# Shaping a nanobody for 6-carboxy-5,6,7,8-tetrahydropterin synthase

How does a binder cover a surface that mixes aromatic rings and greasy side chains with amides and charged carboxylates? Burying the former is generally favorable, but the latter need partners to replace the water they lose. A nanobody faces this problem at a largely helical site on 6-carboxy-5,6,7,8-tetrahydropterin synthase from Parachlamydiales. All structures and binding outcomes here are computed predictions, and none comes from an assay.

Target sequence: MLTSPYCSEILLLVYSFGLNIMLFELEKSFRFEAGHVIVHHDGKCRNPHGHSYTLAVVLRSNTLIPSGPKANMVIDFNDLSNIVMPMIDQYLDHQWLNDTLESEAPTVEFIAKWIFEYLEPFLPSLYAITVFETHSSKVTYRKY

Starting nanobody: EVQLVESGGGLVQAGGSLRLSCVASGIKFKRRPFAWYRQPPGNERDWVATIAVLMSASADSVKGRFTVSRDNAKNTLYLQMNSLEPEDTATYYCWDFNRDIWGQGTLVTVSS

This is the structural model for those sequences.
Amino acid sequence: MLTSPYCSEILLLVYSFGLNIMLFELEKSFRFEAGHVIVHHDGKCRNPHGHSYTLAVVLRSNTLIPSGPKANMVIDFNDLSNIVMPMIDQYLDHQWLNDTLESEAPTVEFIAKWIFEYLEPFLPSLYAITVFETHSSKVTYRKY
Amino acid sequence: EVQLVESGGGLVQAGGSLRLSCVASGIKFKRRPFAWYRQPPGNERDWVATIAVLMSASADSVKGRFTVSRDNAKNTLYLQMNSLEPEDTATYYCWDFNRDIWGQGTLVTVSS
């Protein structure tokens, strides 16, 4: 019965991706100002400079809080902010990232990965971190 | 030079408690993120708990039984382990998040 190439390919695609059932995806954006230098860069980034960063924190969940004052939320946005803001204040905003992240090359890729790994223990539904270095340039880090 | 030194491991009976310590030197300790990992015999390292700025989290397998804490005056991390089970048998490591530096480990053996 499943000899049709279309049926087999559809079943393989579903199996390959697993059952990624309907998901809620929640995002909140944050801003911070920071400076850095890319110590071994072969261009202008080896000189100290700064950026106005935008951070997008993305959660995915197939469940909602079942009861109580936060019922039917993935997470309360204020609770999310209370997890994310101390990290921003301590390590990112108005900071020299080479020092606070202890890297000779805190590129936007490094920053995104650092933020994801920092938040992951505190945000079980964390799906992705996107960091905008400019209005037109961003990096997204996610762990599958 | 950054060093992390774990201590407090040993043999304990199921249901018992231990407190592990990790003394850090050569770094700015206050508010710095650290974690505890464990490596059961013949297995990979598993995350146990993380402590960071004003918050902590622990793995589901140890939630409610293990508590991570810090004493900034002593540059020391703690892992309080209660209601120990034989599956908690492992070498326990502290880990410096920023520098990706591990301690040498302290062995915990939980007997039935």

Numbering runs sequentially along each chain, without an antibody scheme. The target presents I83, P86, Q90, Y91, T100, W114, E117, Y118, P121 and F122 on helices, and E102 on a loop. The nanobody meets them with its three CDR loops and framework residue W47. Every mutation is in the nanobody, and each variant is compared with the baseline, the best design so far.

## K28->R, V53->P and N98->F

What follows from K28->R in CDR1, V53->P in CDR2 and N98->F in CDR3? The variant is predicted to bind more tightly and becomes the baseline.

N98 hydrogen-bonds to the target's E102, W114 and T100 backbone, whereas F98 lies against Y91, E102 and W114, plausibly a good match between rings. P53 keeps valine's contact with Q90 but not Y91, and neither residue at 28 steadily touches the target. The binder also loses R31's hydrogen bond to Q90 and P33's contact with Y91. No single mutation can take the credit.

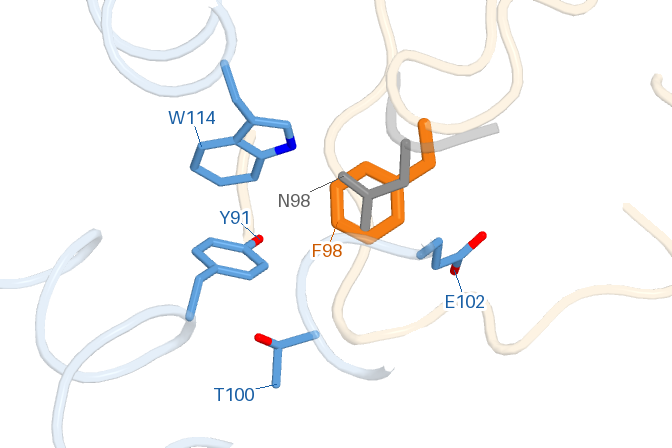
N98->F beside target Y91, T100, E102 and W114, with the old side chain gray, the new one orange and target residues blue. Here and below, any dashes link polar atoms that lie close in one sampled model; the text follows the consensus of the predictions, so the two can differ.

## R28->V, A57->V and F97->W

How do R28->V, A57->V in CDR2 and F97->W in CDR3 fare together? They are expected to reduce affinity sharply and are discarded.

In the baseline, A57 rests on the target's P121 and F122, and F97 on W114, E117 and Y118. Enlarging either could crowd the interface, but no reliable pose emerges to show it.

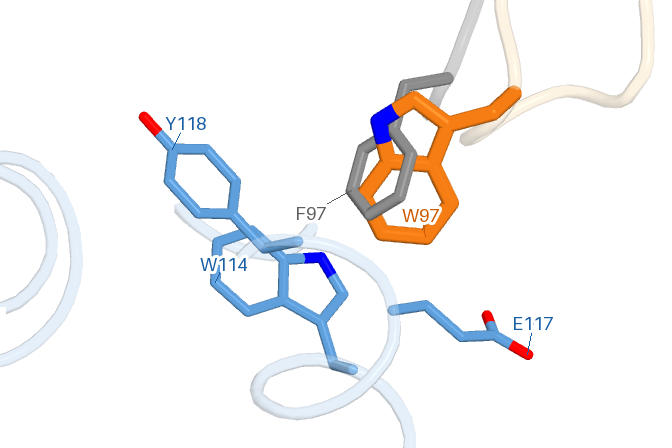
F97->W overlaid on the baseline pose, near target W114, E117 and Y118.

## S56->T

Does adding one methyl group to CDR2 with S56->T matter? The variant is predicted to bind much more weakly, so serine stays.

S56 only grazes the target's F122, and the variant's placement is uncertain. So faint a contact does not explain the loss.

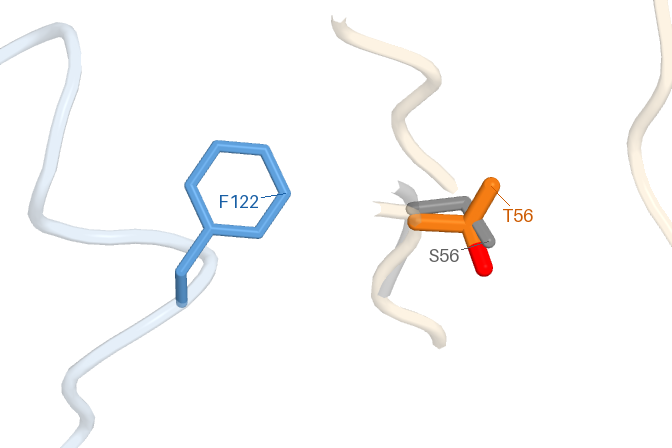
S56->T overlaid on the baseline pose, near target F122.

## M55->W

What does M55->W do in CDR2? It is expected to reduce affinity greatly and is dropped.

Flexible M55 fits against the target's I83 and F122. Tryptophan's rigid double ring may be too bulky there, although the model cannot place this variant confidently.

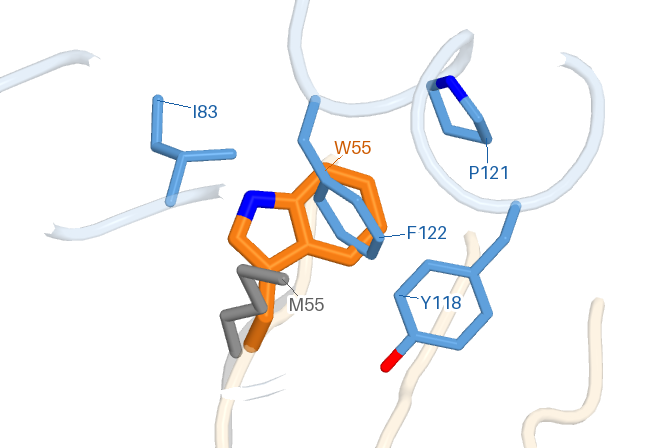
M55->W overlaid on the baseline pose, near target I83, Y118, P121 and F122.

## M55->L

And M55->L at the same position? This variant is predicted to bind more tightly, making it the new baseline.

L55 touches the same target residues, I83 and F122. Leucine is similarly greasy but has fewer rotatable bonds, so it may fill the space with less loss of freedom.

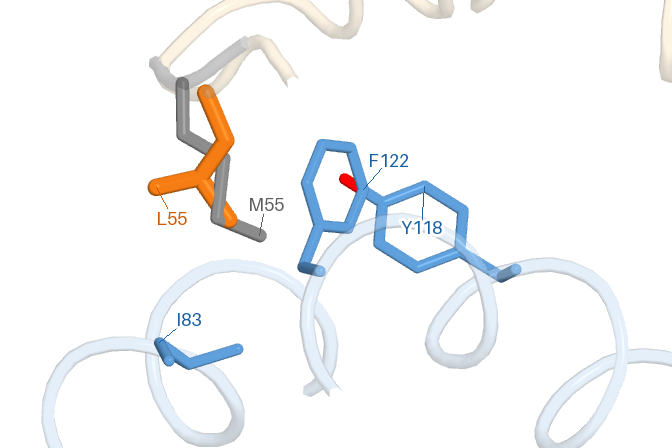
M55->L beside target I83, Y118 and F122.

## P33->F, T50->I and F97->L

What about P33->F in CDR1, T50->I in CDR2 and F97->L? Much weaker binding is predicted, and the baseline stands.

P33 ordinarily meets the target's Y118, T50 meets P121, and F97 spans W114, E117 and Y118. The replacements are all hydrophobic, which suggests that shape matters too, but without a dependable pose the cause stays open.

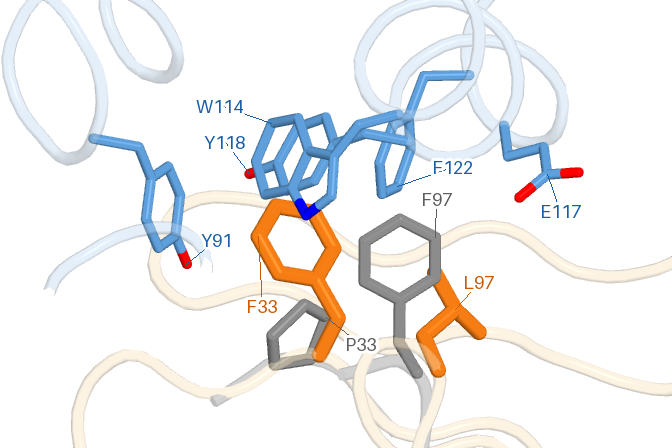
F97->L and P33->F overlaid on the baseline pose, near target Y91, W114, E117, Y118 and F122.

## R32->E, A52->V and F98->Y

How does the design respond to R32->E in CDR1, A52->V in CDR2 and F98->Y? The combination is expected to reduce affinity severely and is set aside.

R32 forms a salt bridge with the target's E102, which glutamate would likely repel. Valine adds bulk where A52 meets Y118 and F122, and tyrosine adds a hydroxyl to the ring at 98. With no trustworthy pose, their effects cannot be separated.

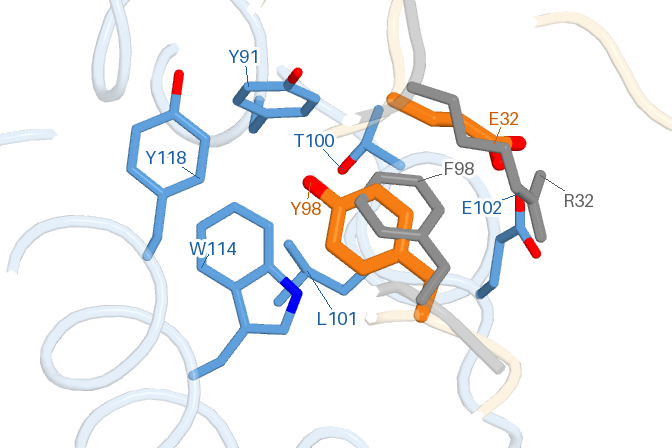
F98->Y and R32->E overlaid on the baseline pose, near target Y91, T100, E102 and W114.

## F98->Y

What does F98->Y do alone? It is predicted to bind far more weakly, so F98 remains.

Y98 keeps the target's E102 and W114, and adds contact with T100 and a hydrogen bond to its backbone, but loses Y91. Accommodating the hydroxyl may pull the ring off that aromatic partner. An extra hydrogen bond need not be a net gain.

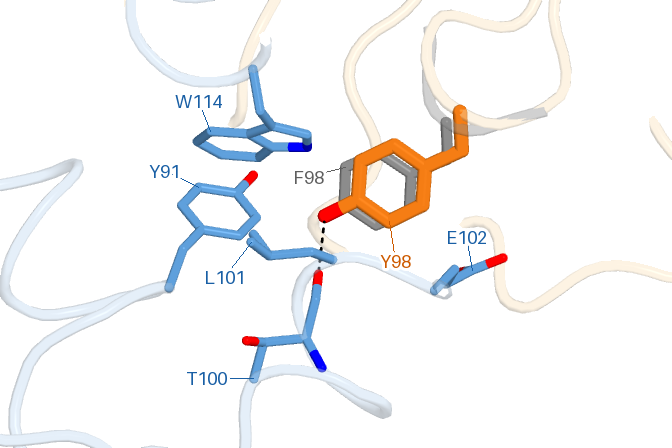
F98->Y beside target Y91, T100, L101, E102 and W114.

## A52->S

How does the small change A52->S play out? It is expected to reduce affinity substantially, and alanine is retained.

A52's methyl group sits against the target's Y118 and F122. Serine might bury a hydroxyl there without a partner, though its position is not reliably modelled.

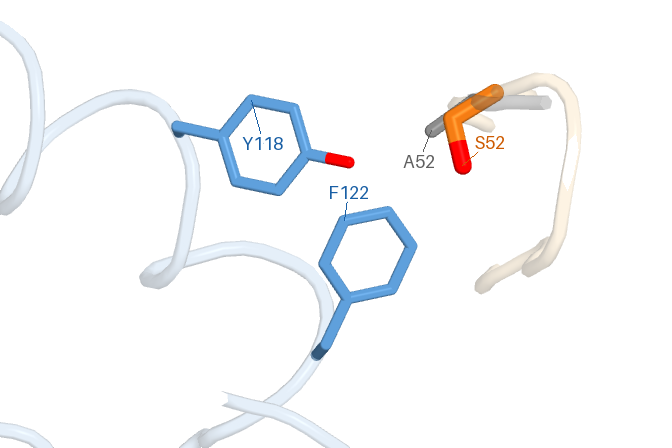
A52->S overlaid on the baseline pose, near target Y118 and F122.

## T50->S, L55->R and F97->H

What happens with T50->S, L55->R and F97->H? The variant is predicted to bind much more weakly and is not kept.

All three make nonpolar contacts more polar: position 50 faces the target's P121, 55 faces I83 and F122, and 97 faces the W114 and Y118 rings. Any could contribute, and the resulting pose is doubtful.

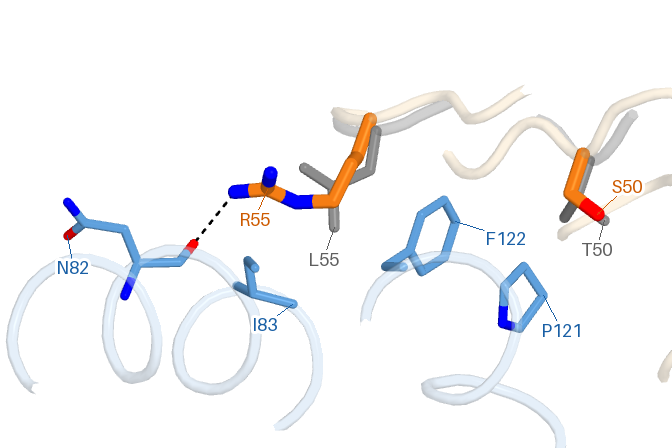
L55->R and T50->S with target N82, I83, P121 and F122.

## F97->E

Where does F97->E lead? A large drop in affinity is predicted, so F97 stays.

Glutamate gives up the ring that covers the target's W114 and Y118 and would bring negative charge near E117. Both costs are inferred, since no convincing pose is found.

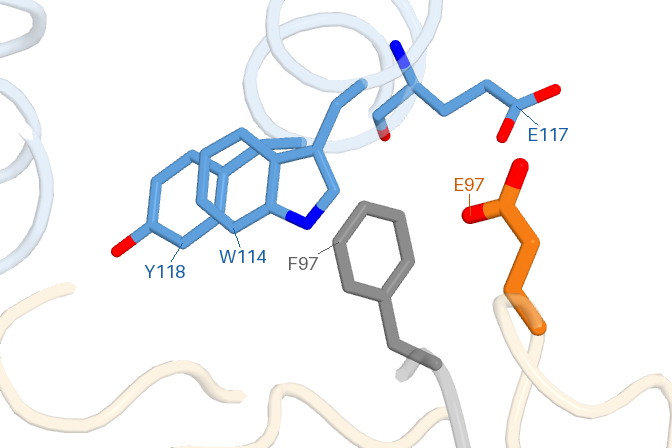
F97->E with target W114, E117 and Y118.

## T50->I, S56->R and F98->M

How do T50->I, S56->R and F98->M perform? Together they are expected to reduce affinity markedly, leaving the baseline unchanged.

Positions 50 and 56 grow beside the target's P121 and F122, while 98 loses the ring that meets Y91 and W114. The complex is too uncertain to single out a cause.

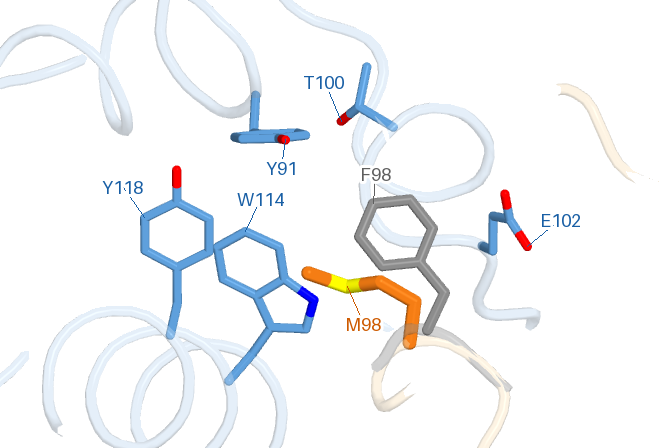
F98->M overlaid on the baseline pose, near target Y91, T100, E102, W114 and Y118.

## R32->Y, L55->W and S56->Y

What comes of introducing aromatics with R32->Y, L55->W and S56->Y? This variant is predicted to bind far more weakly and is rejected.

Tyrosine cannot replace R32's salt bridge to the target's E102, and tryptophan at 55 has already fared poorly alone. The role of Y56 is unknown, as the pose is unresolved.

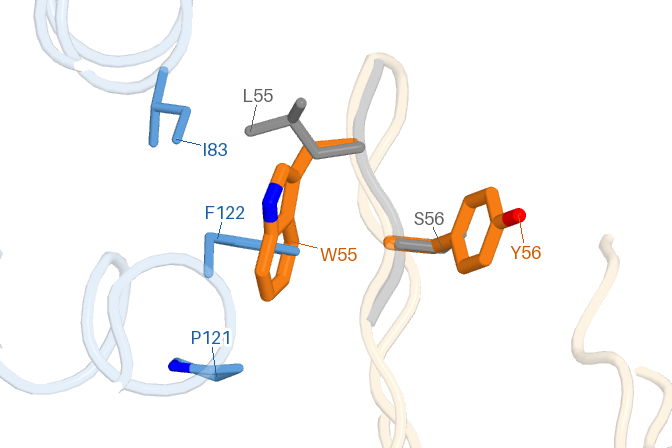
L55->W and S56->Y overlaid on the baseline pose, near target I83, P121 and F122.

## P33->V

What is the effect of P33->V in CDR1? It is expected to enhance affinity and joins the baseline.

Both residues rest against the target's Y118, so no new partner explains the gain. Valine remains compact and nonpolar, and may fit the ring better or let the backbone relax.

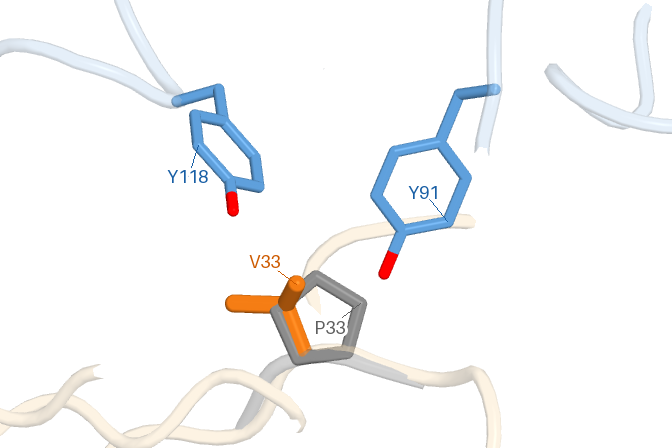
P33->V beside target Y91 and Y118.

## S56->N, F98->G and R99->E

How do S56->N, F98->G and R99->E in CDR3 act together? Binding is predicted to be much weaker, and none is carried forward.

Glycine removes the ring facing the target's Y91 and W114, while glutamate reverses the charge that R99 pairs with E102. Both are plausible costs, but no credible pose separates them from the change at 56.

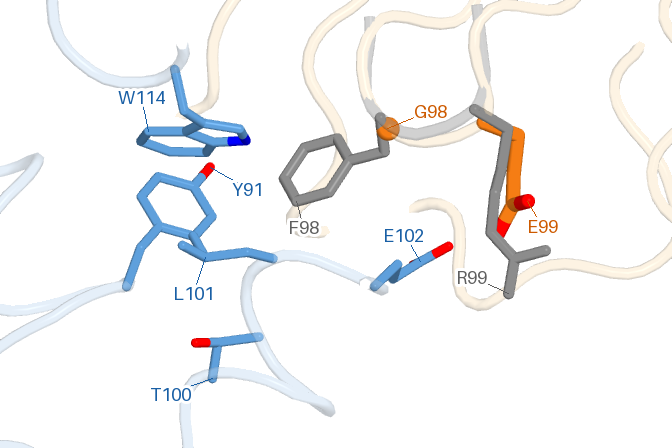
F98->G and R99->E overlaid on the baseline pose, near target Y91, T100, E102 and W114.

## L55->F

How does L55->F compare? It is expected to reduce affinity sharply, so leucine stays.

F55 keeps the target's I83 and F122 and also reaches P86, so lost partners do not explain the result. Together with tryptophan's outcome, it suggests that this spot suits aliphatic chains better than rings.

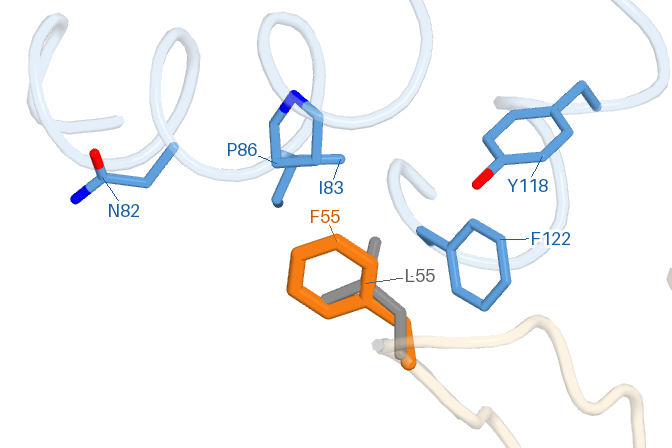
L55->F beside target I83, P86, Y118 and F122.

## R99->N

What does R99->N change? The variant is predicted to bind far more weakly and is discarded.

R99 lies against the target's E102 and forms a salt bridge with it. Short, neutral asparagine cannot make that ion pair, a likely explanation although the pose is uncertain.

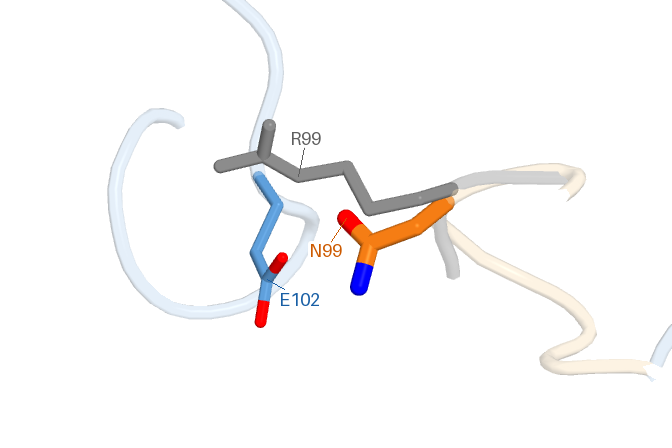
R99->N overlaid on the baseline pose, near target E102.

## R99->K

And R99->K? Predicted affinity is essentially unchanged, and the baseline keeps arginine.

K99 preserves both the contact and the salt bridge with the target's E102. A long, positive side chain therefore seems to matter more than arginine's particular shape.

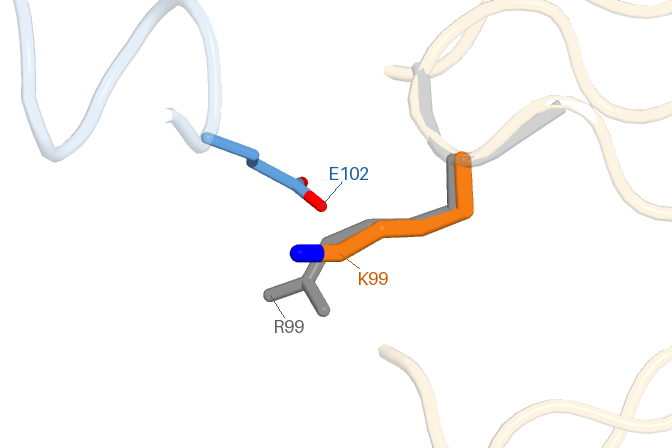
R99->K beside target E102.

## The best design

The best design carries K28->R, P33->V, V53->P, M55->L and N98->F. It is predicted to bind far more tightly than the starting nanobody, with a confidently modelled interface.

Its sequence: EVQLVESGGGLVQAGGSLRLSCVASGIRFKRRVFAWYRQPPGNERDWVATIAPLLSASADSVKGRFTVSRDNAKNTLYLQMNSLEPEDTATYYCWDFFRDIWGQGTLVTVSS

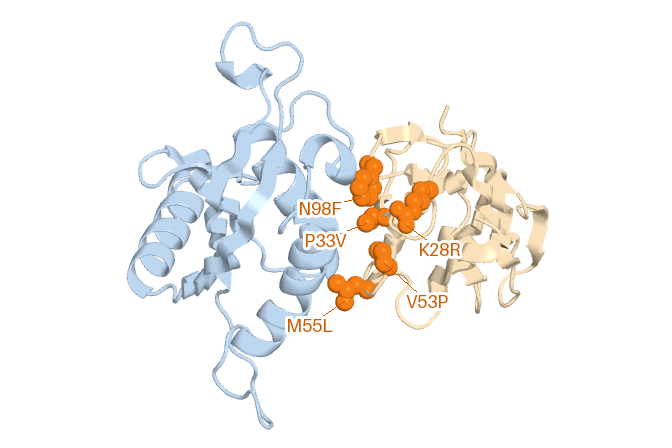
The final complex, with the target pale blue, the binder pale orange and side chains that differ from the start as orange spheres.

## What this target wants

The predictions favor closely fitted nonpolar side chains over the target's aromatic surface. Phenylalanines at binder positions 97 and 98 cover W114, with Y118 and Y91 as their respective partners. Compact V33 and A52 meet Y118, while L55 suits I83 and F122. Binder W47, T50 and A57 cover P121, and R31 and P53 meet Q90.

They also favor positive charge near the target's E102, supplied by R32 and by arginine or lysine at 99.

They disfavor aromatic rings at 55, added hydroxyls at 52 or 98, glutamate at 97, a short neutral residue at 99 and threonine at 56. Touching more of this target does not by itself improve predicted affinity; matching size, shape and charge appears to matter more.